# Side-chain changes in a minibinder for a Streptomyces nucleic acid-binding protein

The target is a Streptomyces nucleic acid-binding protein, or possibly one domain of it: MATTYDFPSDLRAGQEELHQVRAELSALLKRLPWSVEPLDGFSDDSGWRKVERPASPGWTADEQAEVEKLRRREHELAVFVSGHRFWAETAATDRVEARMRLKHAHEAPPPGEDAQHRP

The starting binder has 77 residues: MKTIKELTIEFLDDLNKKEPFPEFKKSLKKAKKEIEKSKDPNDITLYYQILYKGLVKGVKKEKDFALDVDEFLQKVL

Co-folded model of the target and the binder:
Amino acid sequence: MATTYDFPSDLRAGQEELHQVRAELSALLKRLPWSVEPLDGFSDDSGWRKVERPASPGWTADEQAEVEKLRRREHELAVFVSGHRFWAETAATDRVEARMRLKHAHEAPPPGEDAQHRP
Amino acid sequence: MKTIKELTIEFLDDLNKKEPFPEFKKSLKKAKKEIEKSKDPNDITLYYQILYKGLVKGVKKEKDFALDVDEFLQKVL
Repeated sequence: MATTYDFPSDLRAGQEELHQVRAELSALLKRLPWSVEPLDGFSDDSGWRKVERPASPGWTADEQAEVEKLRRREHELAVFVSGHRFWAETAATDRVEARMRLKHAHEAPPPGEDAQHRP
Repeated sequence: MKTIKELTIEFLDDLNKKEPFPEFKKSLKKAKKEIEKSKDPNDITLYYQILYKGLVKGVKKEKDFALDVDEFLQKVL
């Protein structure tokens, strides 16, 4: 652990918002029916394996719009983060490590916060 | 340490094992071919664009593959 990365504040904020948008999108998708369009349930055992799905009411127009809104924001943030000039200033051999460190920066306490007592 | 290219190819192969719908399977095959042609094994921007355009925007029929793609994007890209 010889390399410490000093991420610009706009890059860190962008990554943090990207993380939150992706979490919100995942939670929304988990609450939605398995198919975007209304479909009857089915059971397919015409082959050597059986596939079953319950009937799906599909997604409402509002649900589809909310997913699209989150996808659009996710894309904007991903482009901003991945295209940040920090990466061009980082040696090519370090970029993967730096990228992974950035993705997990919100999980680690800031320097000095570990001073809070643990039981 | 595996490159981003290796991780992405492994992910696409794992998705293919889940027996996706034929149209999604075509998208996986196309994305894999584009990634295999890449000369920079750690070009995060390129691999994000390939997956986003080929899988994320095109996946409308079954949300579980969208969830798998989103998880990979979050962890790797």

The site is mostly helical. Binder helix 3 lies along target R71, H75, A78 and S82, while helix 4 meets target R22, S26, L29 and K30. On one flank are the target's W34 loop and the strands bearing F42, V51 and R53; on the other are its V96, R99 and K103.

Every structure here, and every gain, loss or lack of effect, is computed rather than measured. Each variant makes one change to the incumbent, the best binder so far, which at first is the starting design.

## 1. Y48→K

Binder Y48, in helix 3, hydrogen-bonds to target H75 and rests against H75 and A78. What does lysine do here?

The variant ranks worse, and the model cannot place it reliably on the target. A flexible, charged chain is probably a poor substitute for a ring lying against the target helix.

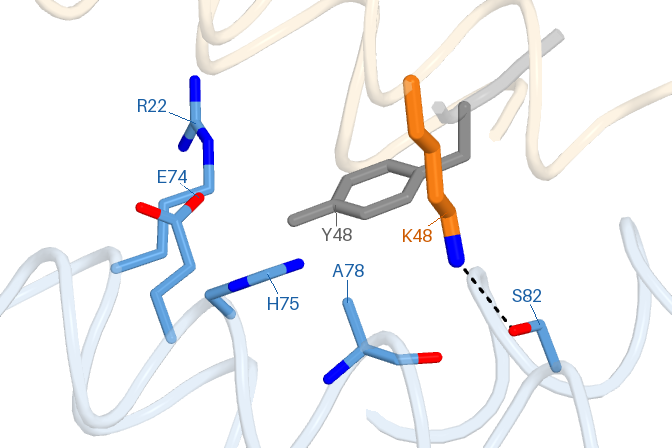
Y48→K near target E74, H75 and A78, with the old side chain gray, the new one orange and target residues blue. Throughout, dashed lines are the polar contacts of just the one model drawn; the description keeps to bonds found in a majority of the models.

## 2. E19→D

Binder loop residue E19 only grazes target R49. Does a shorter acid matter?

The change is predicted to be harmless, but is not kept. D19 lies against target W48. Elsewhere, binder F21 gains contact with target F42 while binder Y48 loses its hydrogen bond to target H75, among other shifts that may cancel out.

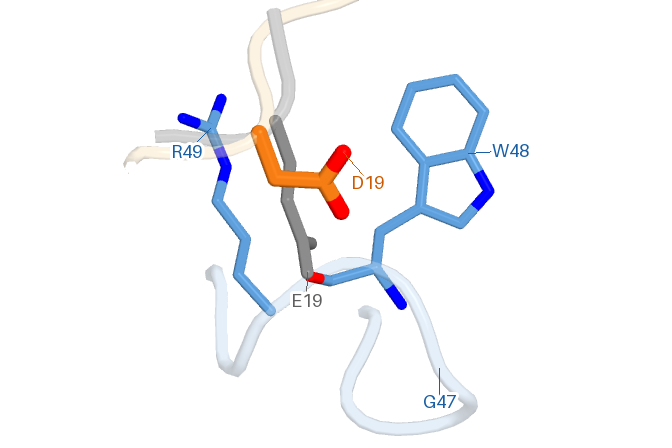
E19→D beside target G47, W48 and R49.

## 3. E62→N

Binder E62, in the loop before helix 4, forms a salt bridge with target R53. What happens without its charge?

The ranking is about the same, and E62 stays. Asparagine only brushes target W34 and R53, which suggests that the salt bridge contributes little.

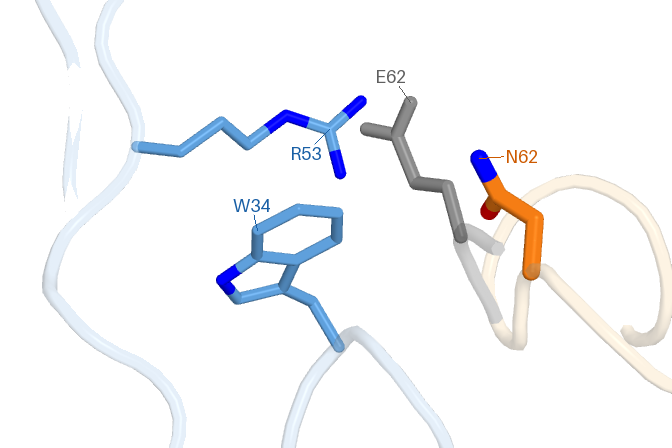
E62→N with target W34 and R53.

## 4. K61→W

At the end of binder helix 3, K61 lightly touches target W34, S35 and V36. How does a large aromatic fare?

By the model, this variant is less likely to bind. No dependable arrangement of the complex emerges, so contacts cannot explain the result.

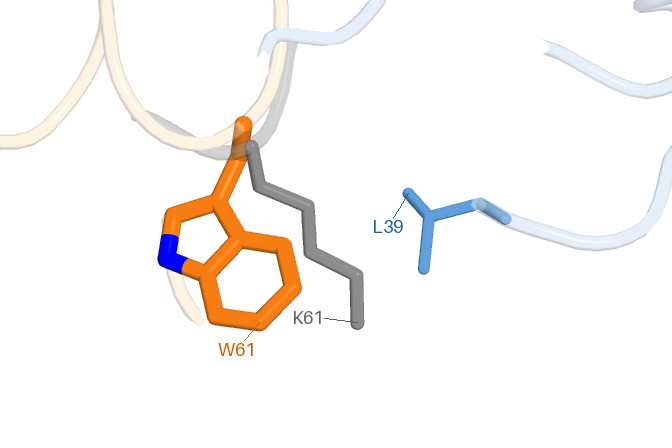
K61→W near target L39.

## 5. L67→F

Binder L67, in helix 4, sits against target S26, L29 and K30. What follows from trading it for phenylalanine?

The change is predicted to diminish binding, and the binder's placement becomes uncertain. Both residues are hydrophobic, so the ring's size or shape is the likely problem.

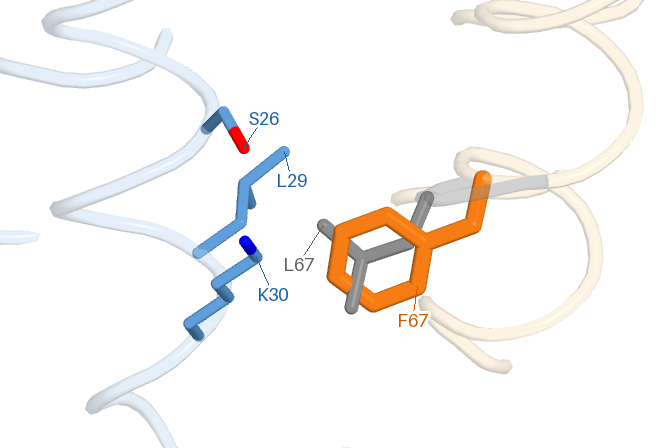
L67→F with target S26, L29 and K30.

## 6. Q49→N

Q49, in binder helix 3, makes marginal contact with target H75 and V79. What does shortening the amide do?

The predicted effect is neutral, and the incumbent stands. N49 has no lasting contact with the target, and contacts elsewhere come and go. The position seems peripheral.

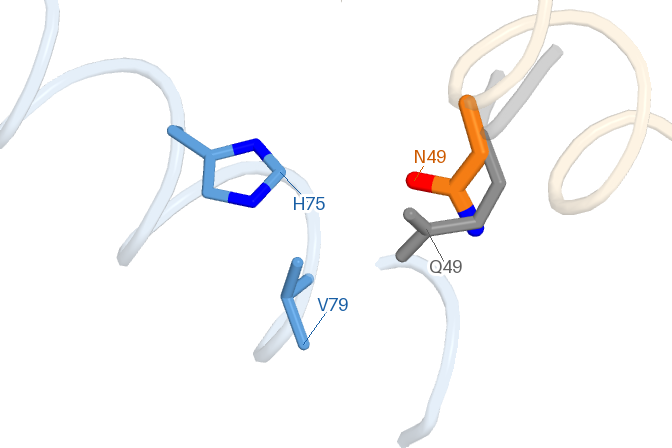
Q49→N near target H75 and V79.

## 7. I4→E

Binder I4, in helix 1, leans on target V96. How does an acid compare?

It ranks about level and is not adopted. E4 still meets target V96 and adds a salt bridge to R99. The binder's C-terminal end gains contacts, but its Y48 loses the hydrogen bond to target H75. The new charge pair may only repay the cost of shedding water.

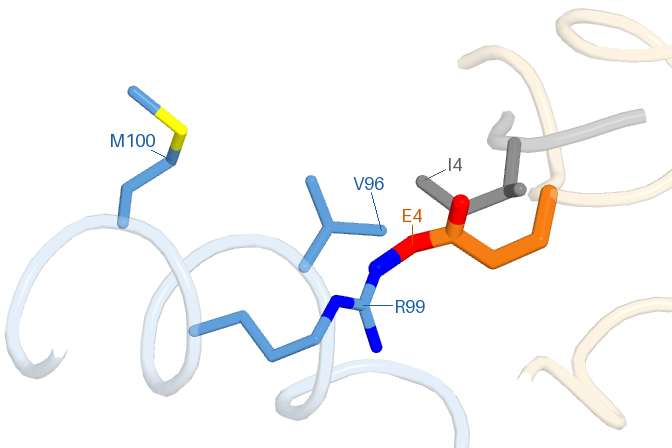
I4→E beside target V96, R99 and M100.

## 8. A66→Y

Binder A66, in helix 4, just reaches target L29 and R71. What comes of a much larger side chain?

Tyrosine is predicted to be harmful, leaving no trustworthy model of the complex. Alanine's light contact may reflect a narrow gap between the target helices, with no room for a ring.

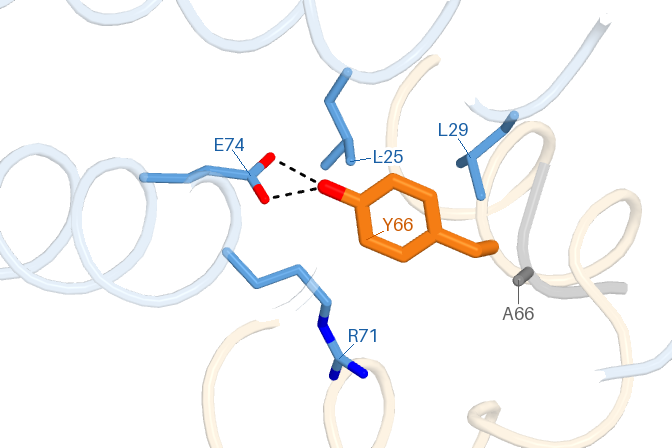
A66→Y among target L25, L29, R71 and E74.

## 9. P20→I

Binder loop residue P20 has no persistent contact with the target. Does isoleucine make a difference?

The variant ranks better and becomes the incumbent. I20 settles on target strand residues F42 and V51, while binder F21 meets target W34 and binder T45 meets target S82. The branched side chain probably covers an unused hydrophobic patch, and removing proline may also let the loop adjust.

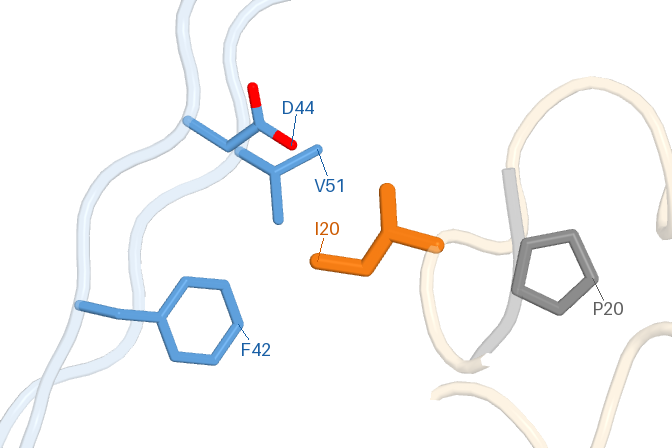
P20→I with target F42, D44 and V51.

## 10. E62→W

In this incumbent, binder E62 shares a backbone hydrogen bond with target W34 and a salt bridge with R53. How does tryptophan perform?

It ranks worse. W62 lies against target W34, S35 and L39, but both polar links disappear, as do the contacts of binder F21 with target W34 and binder L67 with target S26. Since uncharged asparagine is tolerated, bulk or hydrophobicity is a likelier cause than lost charge.

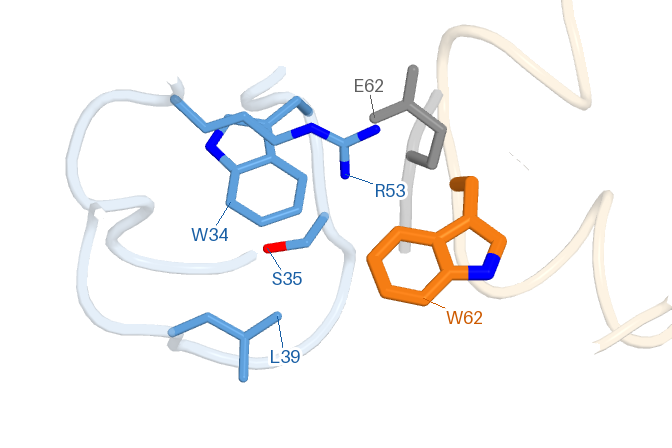
E62→W near target W34, S35, L39 and R53.

## 11. D70→L

Binder D70, in helix 4, forms a salt bridge with target R71 and lies near the like-charged E74. What does leucine do in its place?

The change is predicted to boost binding and is carried forward with I20. L70 nestles against target R22, L25 and S26. Binder Y48 and Q74 gain hydrogen bonds to target E74 and the H19 backbone, respectively, although the recent contacts of binder F21 and T45 lapse. Nonpolar packing and relief from repulsion probably outweigh the salt bridge.

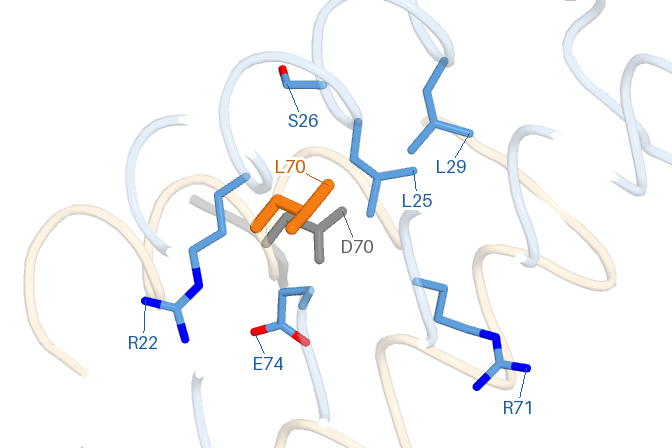
D70→L among target R22, L25, S26, R71 and E74.

## 12. K63→L

K63, at the start of binder helix 4, hydrogen-bonds to the target backbone at L29, K30 and L32. It also lies against target L29, L32, P33 and W34, pairing backbones with W34. How does leucine compare?

Leucine is predicted to diminish binding. It contacts target L29, L32, W34 and W59, but the hydrogen bonds are gone. Lysine's amine probably caps the free carbonyls at the end of the target helix, which a hydrocarbon cannot do.

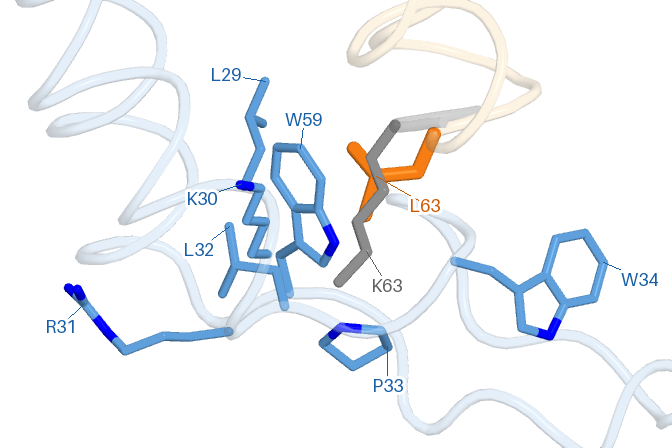
K63→L beside target L29 through W34, and W59.

## 13. T45→N

Binder T45, in helix 3, now only skims target S82. What is the effect of a different small polar residue?

Asparagine is predicted to be helpful and joins I20 and L70 in the incumbent. N45 fits against target S82, perhaps thanks to its longer reach. Farther off, binder I20 and E62 rest on target V51 and W34, respectively, and binder K61 pairs backbones with target V36, so the whole binder may sit more snugly.

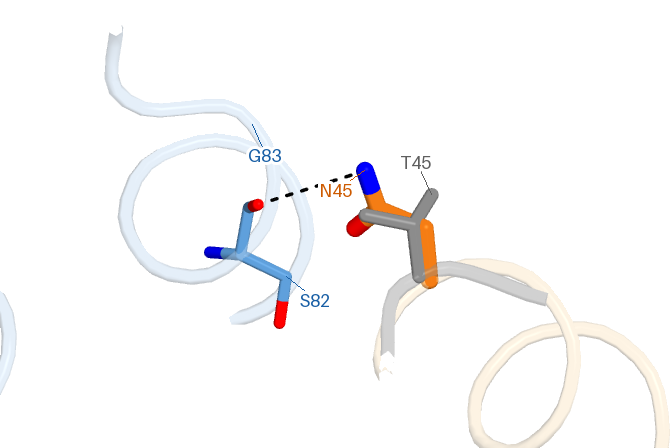
T45→N with target S82 and G83.

## 14. E62→Y

Binder E62 now rests on target W34. What happens with tyrosine there?

The model makes this variant less likely to bind. Y62 touches target W34 and S35. Despite some new contacts elsewhere, binder I20 leaves target V51 and binder Y48 lets go of target E74. As with tryptophan, a large ring in this loop may shift the binder.

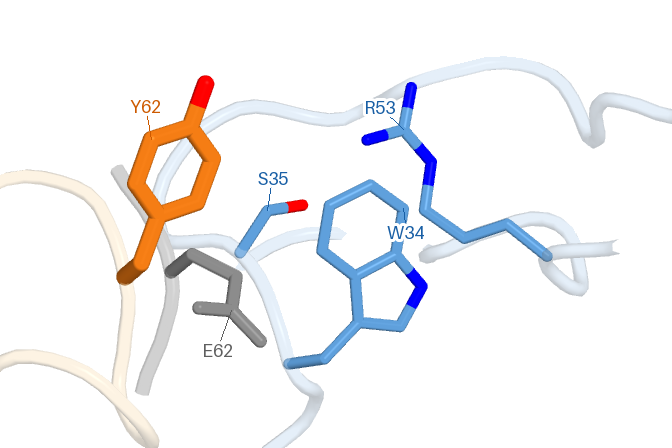
E62→Y near target W34, S35 and R53.

## 15. Q74→D

Binder Q74, in helix 4, contacts target H19 and R22 and hydrogen-bonds to H19's side chain and backbone. Its own backbone bonds to target K103. What does aspartate change?

The ranking hardly moves, so Q74 stays. D74 gives up the packing and backbone bond to target H19, keeps the other links and adds a salt bridge to R22. The trade appears even.

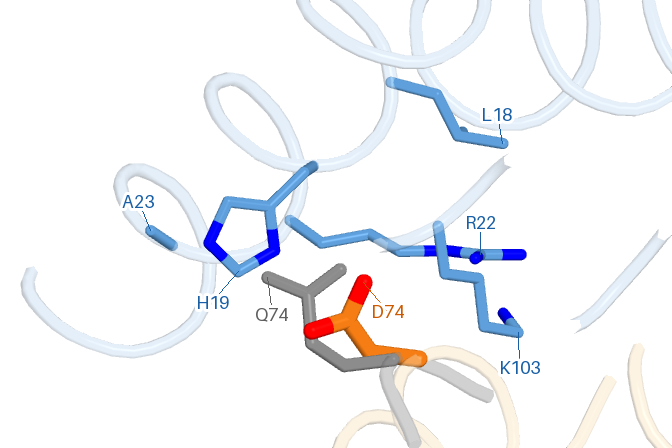
Q74→D with target H19, R22 and K103.

## 16. E62→P

Binder E62 still lies against target W34. How does the loop respond to proline?

The variant ranks far worse. P62 scarcely reaches W34. Binder K60 gains a salt bridge to target E37, but binder K61 loses its backbone bond to target V36, and binder V59 and Y48 lose packing on target V67 and E74. Proline, rigid and lacking a backbone NH, probably distorts the turn.

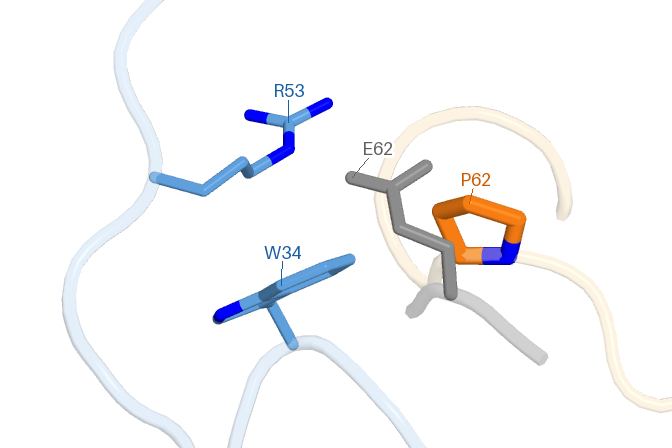
E62→P beside target W34 and R53.

## 17. E62→M

What if flexible, nonpolar methionine replaces binder E62 against target W34?

The change is predicted to be very harmful. M62 keeps the W34 contact, and binder I20 loses target V51, which hardly explains so large a drop. Taken together, the variants suggest that this loop position prefers a polar side chain of modest size.

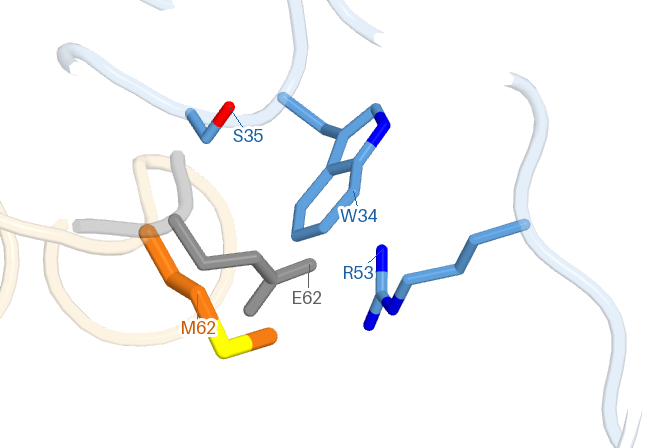
E62→M with target W34, S35 and R53.

## 18. L70→D

Binder L70 sits against target R22, L25 and S26. With N45 now present, what does restoring aspartate do?

By the model, the variant is far less likely to bind. D70 again pairs with target R71, close to E74. Binder Y52 loses its hydrogen bond to R71, and binder Y48 and V59 lose packing on target E74 and V67. This supports the inference that the spot suits a nonpolar residue better than an acid.

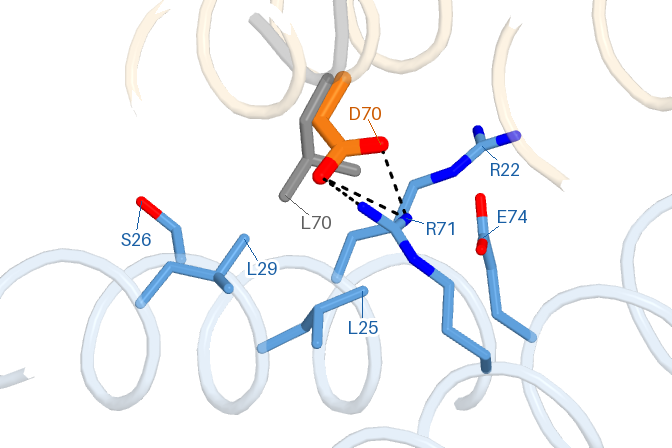
L70→D among target R22, L25, S26, R71 and E74.

## What this target wants from a binder

The best design carries P20→I, T45→N and D70→L, and ranks far better than the start: MKTIKELTIEFLDDLNKKEIFPEFKKSLKKAKKEIEKSKDPNDINLYYQILYKGLVKGVKKEKDFALDVLEFLQKVL

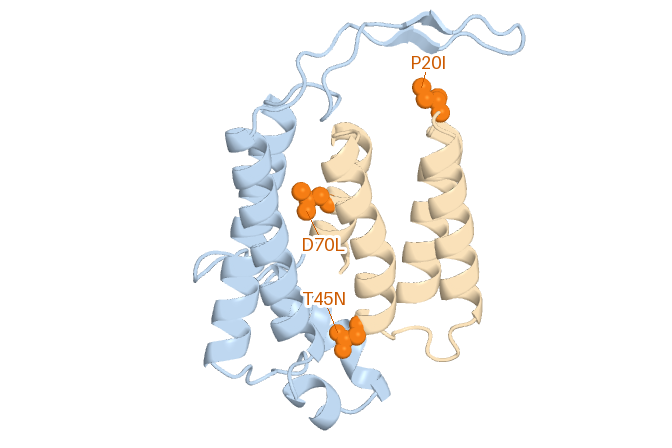
The final complex, with the target pale blue, the binder pale orange and side chains that differ from the start as orange spheres.

In this confidently modelled interface, binder helices 3 and 4 do most of the work. The predictions favor leucines at binder positions 67 and 70 against the target helix spanning R22 to K30, with lysine at 63 to cap that helix. On helix 3 they favor tyrosine at 48, facing target E74, H75 and A78, and asparagine at 45, facing target S82. Isoleucine at binder position 20 extends the interface onto the target's strands.

Binder position 62 ranks best with glutamate or asparagine, and the polar changes tried at 4, 19, 49 and 74 make little predicted difference. The predictions favor avoiding aromatic residues at binder positions 61, 62, 66 and 67, proline or methionine at 62, lysine at 48, leucine at 63 and aspartate at 70.